Biochemist: The target is a dinitrogenase iron-molybdenum cofactor biosynthesis domain-containing protein from Chromatiaceae: MLHPNQFQVMEAWVAFQLNPVPIQTDLDGAFNAFALMDAASCFLLSSAFIATGQGEMMDAEARHVLEEAWSHKQAWPQKLIISVGHHASRLVAESSKLGIDVIEVPEDALQPLIQEARDSFAAHFAAGRLH

The starting design is a 94-residue minibinder: SKELEELFKTMTEAPIIISFLLPKDLQKKIFKARWDDPVEMSEARKKGDVKEYKKVLREFIKAAIKMFKKYLKEHGTDKKEDRETLKELKELLN

Computed backbone of the complex, before any changes:
């Protein structure tokens, strides 16, 4: 079980899907919301909406979310933590190019880090629409 | 403690609102100006310092509200969505 108190700020980022059920839109189909979060503070660093038909972030989208997260302090983390079942091969590849150590863990191990962000997102957006 | 867990829920909710409901350029300014706050909150949480955690969290949210109000005034907008977002941020202080 991973816990925020095990990390220093800027030590590790977590990549995860925020939404439990695809976000429906009127015109553009369904989307998933992906986030990069600082493991120690649980502060959300960057995010992206990805069409469900696309499956995962492409290279440009992966670079964008990594660079957006980097821009807050012009620093990369030592580690990127993802679940073993998360389909994020382009994000993994882009992170590895930057020298970031990609760590895969069971989904259950991530819950203490990400559960509150998922709950908060669901409270605001679970009806499939933004306010 | 229960109070610390409730404050953590508020802390988690604020970045969600900022990241998804505020203009991109404004959210970047808020995060950049306030990056010390996540560090201080992480350290306070590790110590179990509920008072410090609450203080820093409230200052972060107040700063975000102030910066958003200034942004809206400078851009001359009065959209329903922006009023709702501002209300949601203010409610986090309750």
């Amino acid at each position: 079980m991973l816990h925020p108190n095990q990390f220093q700020v800027m030590e590790a980022w977590v990549a995860f899907q925020l939404n439990p059920v695809p976000i429906q839109t009127d015109l553009d189909g369904a989307f998933n919301a992906f986030a990069l979060m600082d493991a120690a503070s649980c502060f959300l660093l960057s995010s992206a909406f990805i069409a469900t038909g696309q499956g995962e972030m492409m290279d440009a989208e992966a670079r964008h979310v990594l660079e957006e997260a980097w821009s807050h302090k012009q620093a990369w983390p030592q580690k990127l933590i993802i679940s073993v079942g998360h389909h994020a091969s382009r994000l993994v590849a882009e992170s590895s190019k930057l020298g970031i150590d990609v760590i895969e863990v069971p989904e259950d191990a991530l819950q203490p880090l990400i559960q509150e962000a998922r709950d908060s997102f669901a409270a605001h957006f679970a009806a499939g629409r933004l306010h | 403690s229960k109070e610390l867990e409730e404050l953590f829920k508020t802390m988690t909710e604020a970045p969600i609102i900022i990241s998804f409901l505020l203009p991109k350029d404004l959210q970047k300014k808020i995060f950049k100006a306030r990056w010390d706050d996540p560090v201080e909150m992480s350290e306070a949480r590790k110590k179990g310092d509920v008072k410090e955690y609450k203080k820093v969290l409230r200052e972060f949210i107040k700063a975000a509200i102030k910066m958003f109000k200034k942004y809206l005034k400078e851009h001359g907008t009065d959209k329903k969505e922006d009023r709702e977002t501002l209300k949601e941020l203010k409610e986090l202080l309750n």

How does it sit?

Structural biologist: Every structure and binding outcome here is computed, not measured. Two binder helices make most of the contacts. On helix 1, I16 and F20 meet a hydrophobic patch including target L44, F49 and F121. On helix 2, F31 and W35 lie against target F43 and H72, while K46 reaches the backbone of target F7.

Biochemist: Would S19->N be a step backward for this binder?

Structural biologist: No, a predicted step forward. On helix 1, serine only grazes target L44, whereas the longer asparagine hydrogen-bonds to its backbone, which likely explains the gain. This becomes the baseline, the design that subsequent substitutions build on and are compared with.

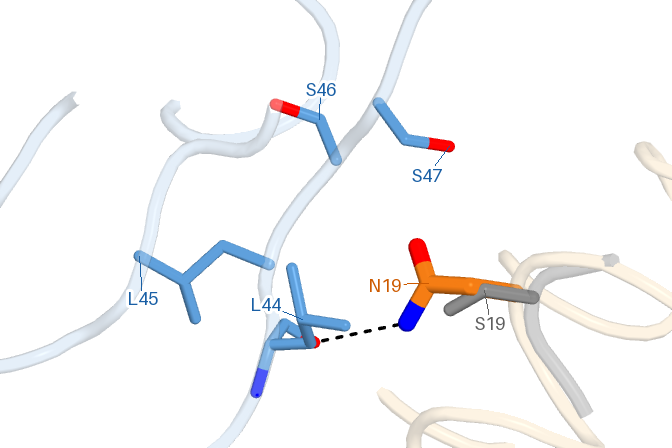
S19->N near target L44 through S47, with the old side chain gray, the new one orange and target residues blue. These views use one predicted model apiece and draw its polar contacts as dashes; some don't hold up in repeat predictions, and the text doesn't count them.

Biochemist: Is the F20->G + P38->Q variant worth pursuing?

Structural biologist: No, it is predicted to bind far worse. Glycine gives up the ring's packing against target L18, F49 and F121, and may loosen helix 1. On helix 2, glutamine keeps proline's contact with target F43 and adds a hydrogen bond to target S41. I suspect the missing ring, but neither substitution is isolated.

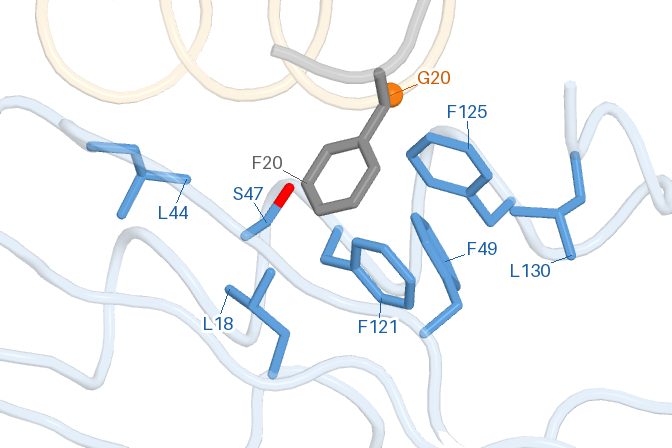
F20->G among target L18, F49 and F121.

Biochemist: Is L21->F + F31->Y an upgrade or a downgrade?

Structural biologist: A predicted upgrade. On helix 1, F21 keeps leucine's contacts with target R129 and L130 and adds H124. Y31 still meets target H72, also lies against F43, and hydrogen-bonds to the L44 backbone, something phenylalanine's ring cannot do. Either substitution could be responsible, and both join the baseline.

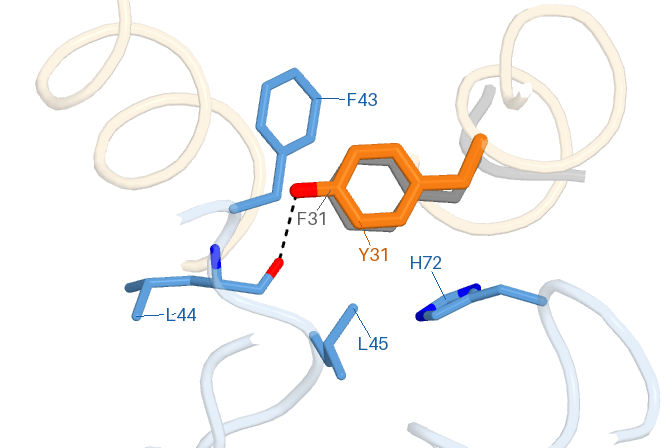
F31->Y beside target F43, L44 and H72.

Biochemist: Is I17->E expected to increase affinity?

Structural biologist: No, little change is expected. Both residues touch target H124 from helix 1, and glutamate adds a hydrogen bond there and a salt bridge to target R129. However, binder E88 loses its own bridge to that arginine, so the effects may cancel.

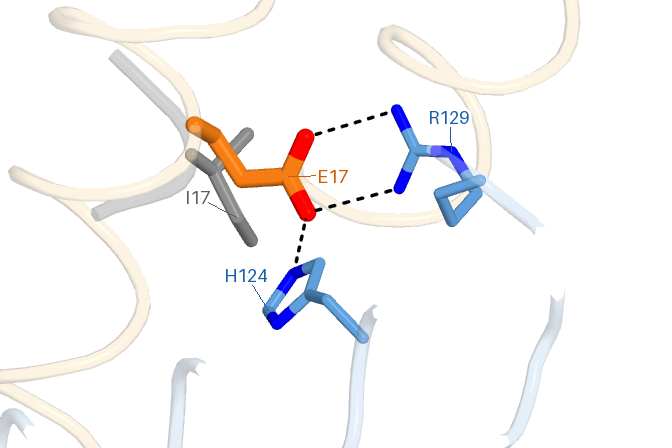
I17->E beside target H124 and R129.

Biochemist: Does binding rise after I17->L?

Structural biologist: No, predicted binding stays flat. Leucine offers target H124 much the same hydrophobic surface as isoleucine. The baseline keeps I17.

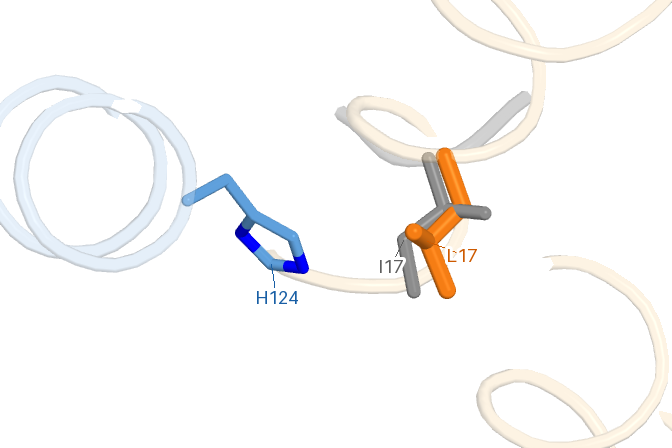
I17->L next to target H124.

Biochemist: Does K46->F raise, lower or preserve binding?

Structural biologist: It lowers predicted binding sharply. Phenylalanine still touches target N5 but cannot supply lysine's hydrogen bond to the target F7 backbone. This site apparently needs a donor.

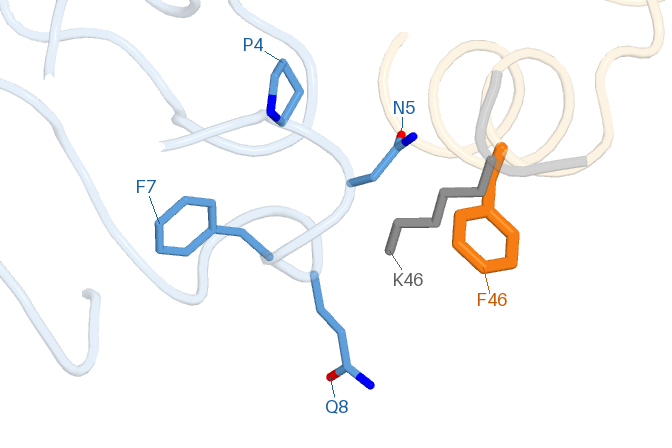
K46->F near target N5 and F7.

Biochemist: Would Y31->N be a step backward?

Structural biologist: Yes, modelled binding worsens greatly. Asparagine retains contact with target H72 but loses the F43 packing and the bond to the L44 backbone. It is probably too short to do tyrosine's job, and a new salt bridge from binder D36 to target K73 does not rescue it.

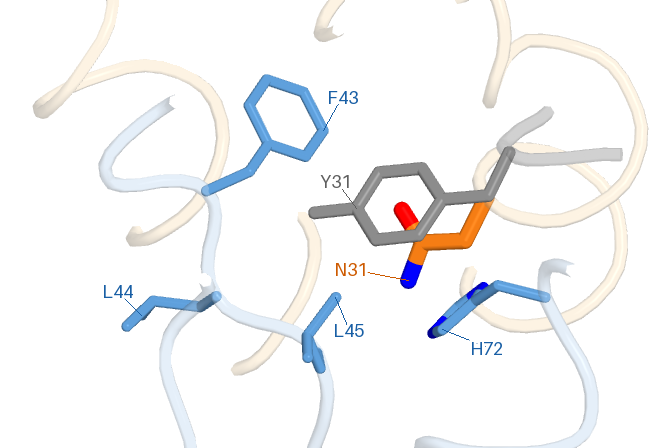
Y31->N beside target F43, L44 and H72.

Biochemist: Is E88->D worth pursuing?

Structural biologist: Not for binding, which is predicted to be about the same. On helix 4, the shorter aspartate loses glutamate's packing against target R129 but keeps the charge and the salt bridge.

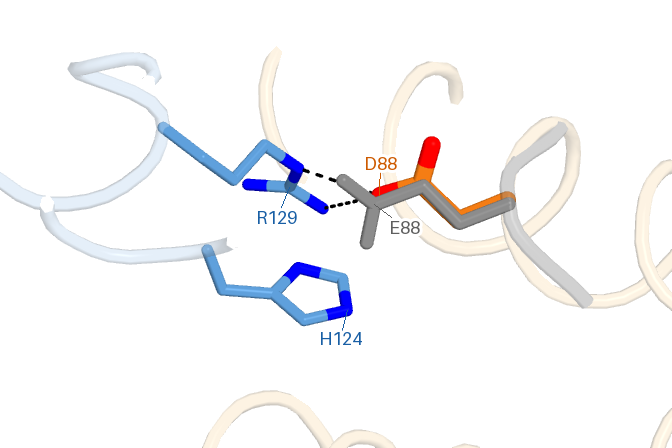
E88->D near target H124 and R129.

Biochemist: Is P38->W an upgrade or a downgrade?

Structural biologist: A computed downgrade. Tryptophan touches target S41 as well as proline's partner, F43. Yet binder M11 loses its packing against target F43, as do binder P15 and N19 against target L44. The bulky ring may shift how helix 1 sits.

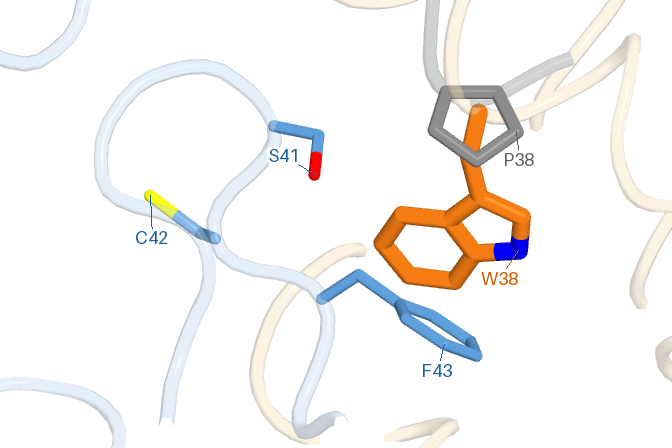
P38->W beside target S41, C42 and F43.

Biochemist: Is F8->M expected to increase affinity?

Structural biologist: No, it should stay about level in the predictions. Phenylalanine on helix 1 rests against target C42 and E116, while methionine merely brushes target P4. Binder R45 gains hydrogen bonds, perhaps compensating, and binder N19 switches its bond from target L44 to S47.

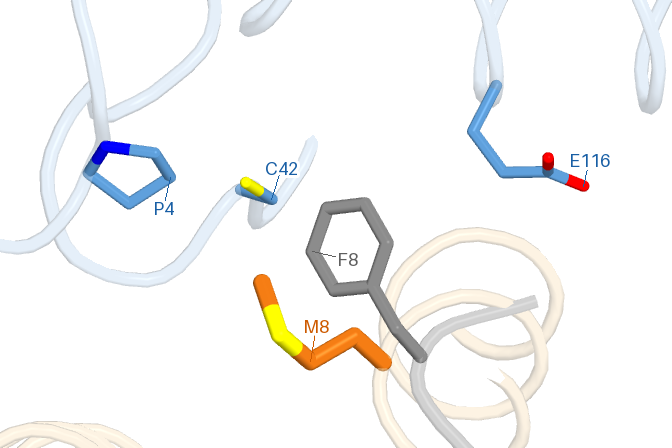
F8->M near target P4, C42 and E116.

Biochemist: Does binding rise after F60->Y?

Structural biologist: No, it is predicted to fall. Either ring meets target F43 from helix 3, so that contact does not explain it. Binder P15 loses its packing and N19 its hydrogen bond at target L44, which may mean the added hydroxyl disturbs the fit nearby.

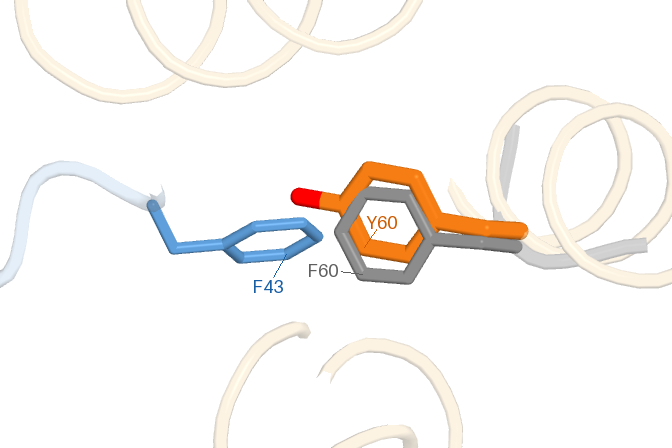
F60->Y next to target F43.

Biochemist: Does P15->S raise, lower or preserve binding?

Structural biologist: It raises predicted binding. Proline lies against target F43 and L44, and serine trades that packing for a hydrogen bond to the L44 backbone. The bond may be the benefit, though removing proline could also relax helix 1. S15 joins the baseline.

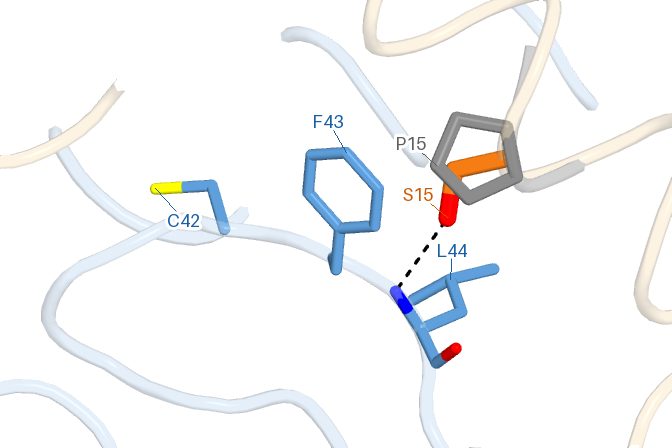
P15->S beside target C42, F43 and L44.

Biochemist: Would K46->R + E88->K be a step backward?

Structural biologist: No, the prediction is more like standing still. Arginine preserves lysine's contact with target N5 and its bond to the F7 backbone, consistent with a need for a donor. K88 gives up the salt bridge to target R129 and touches H124 instead.

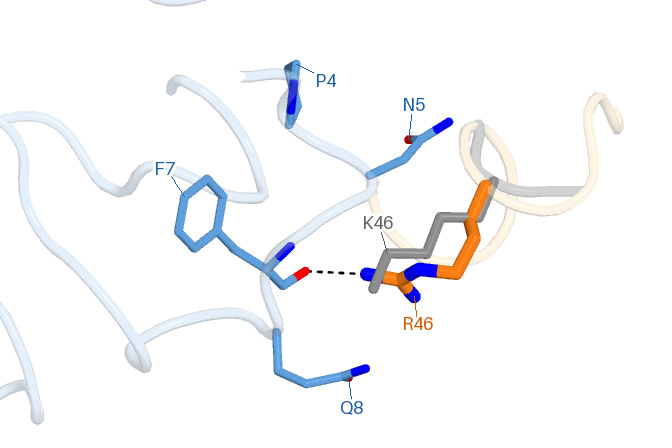
K46->R near target N5 and F7.

Biochemist: Is S15->N + N19->H worth pursuing?

Structural biologist: Not for binding, which is modelled as essentially unchanged. Both new residues keep the hydrogen bonds to the target L44 backbone and add packing along target F43 through S46. Binder Y31 loses its bond to that backbone, possibly offsetting the extra contact.

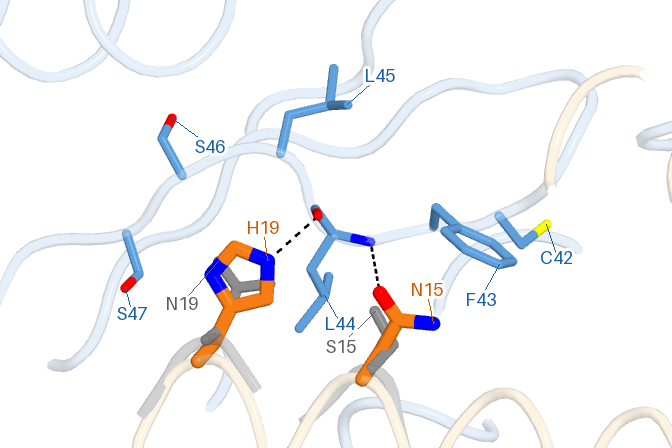
S15->N + N19->H along target C42 through S47.

Biochemist: Is E84->K an upgrade or a downgrade?

Structural biologist: Neither; it is a predicted sideways move. Glutamate on helix 4 forms a salt bridge with target R129, while lysine finds no lasting partner. That bridge seems dispensable.

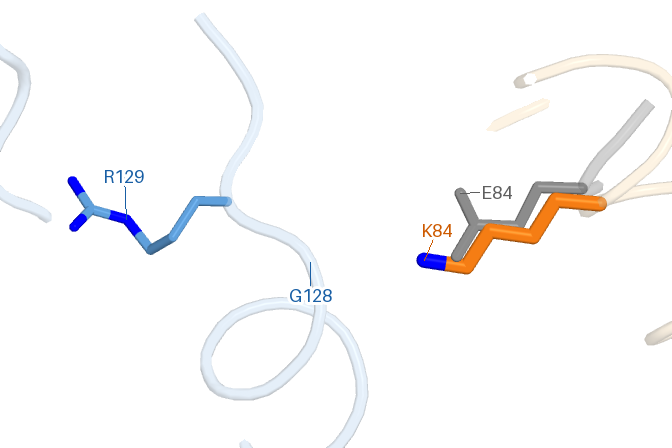
E84->K near target G128 and R129.

Biochemist: Is E88->I expected to increase affinity?

Structural biologist: No, no real change is expected. Isoleucine replaces the salt bridge to target R129 with packing against it, again suggesting that binder position 88 needs no particular charge.

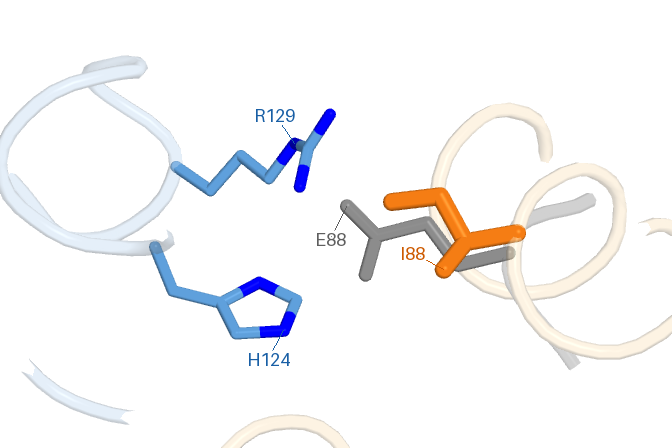
E88->I near target H124 and R129.

Biochemist: Does binding rise after A33->E?

Structural biologist: No, computed binding stays flat. Neither residue makes a consistent target contact from this spot on helix 2, which probably explains the indifference.

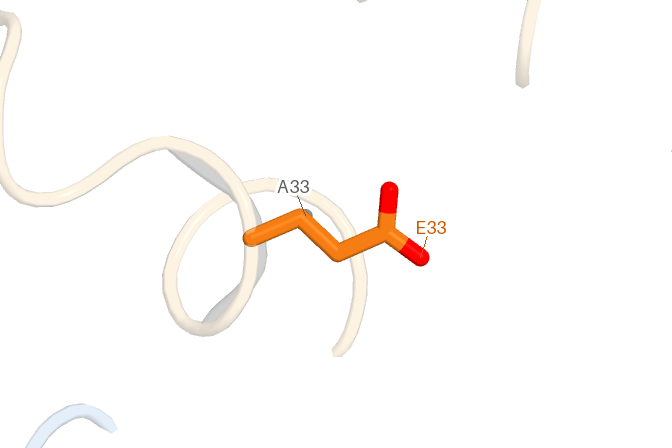
A33->E, with no target residue close enough to draw.

Biochemist: Which design comes out best overall?

Structural biologist: The one carrying P15->S + S19->N + L21->F + F31->Y. It has a confidently modelled interface and is predicted to bind far better than the start: SKELEELFKTMTEASIIINFFLPKDLQKKIYKARWDDPVEMSEARKKGDVKEYKKVLREFIKAAIKMFKKYLKEHGTDKKEDRETLKELKELLN

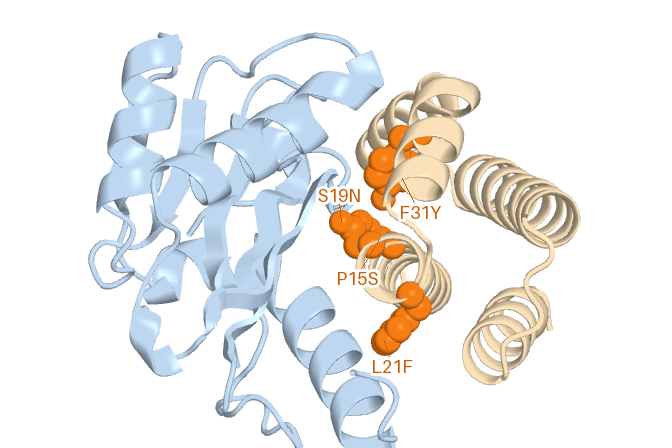
The final complex, with the target pale blue, the binder pale orange and side chains that differ from the start as orange spheres.

Biochemist: So what does this target want from a binder?

Structural biologist: The predictions favor side chains that hydrogen-bond to its backbone, surrounded by hydrophobic packing. Binder S15, N19 and Y31 converge on target L44, and asparagine at 15 with histidine at 19 serves about as well. Binder position 46 suits a long donor, lysine or arginine, for the target F7 backbone.

They also favor aromatic rings on the binder: Y31 against target F43 and H72, and probably F20 in the patch around target F49 and F21 by target H124, though those two change only alongside other substitutions. Binder I16 and W35 pack broadly, but no variant tests them.

Avoid shrinking binder positions 20 or 31, removing the donor at 46, or placing tryptophan at 38 or tyrosine at 60 beside target F43. Binder positions 8, 17, 33, 84 and 88 tolerate the substitutions tried, and no single salt bridge to target R129 appears essential to predicted binding.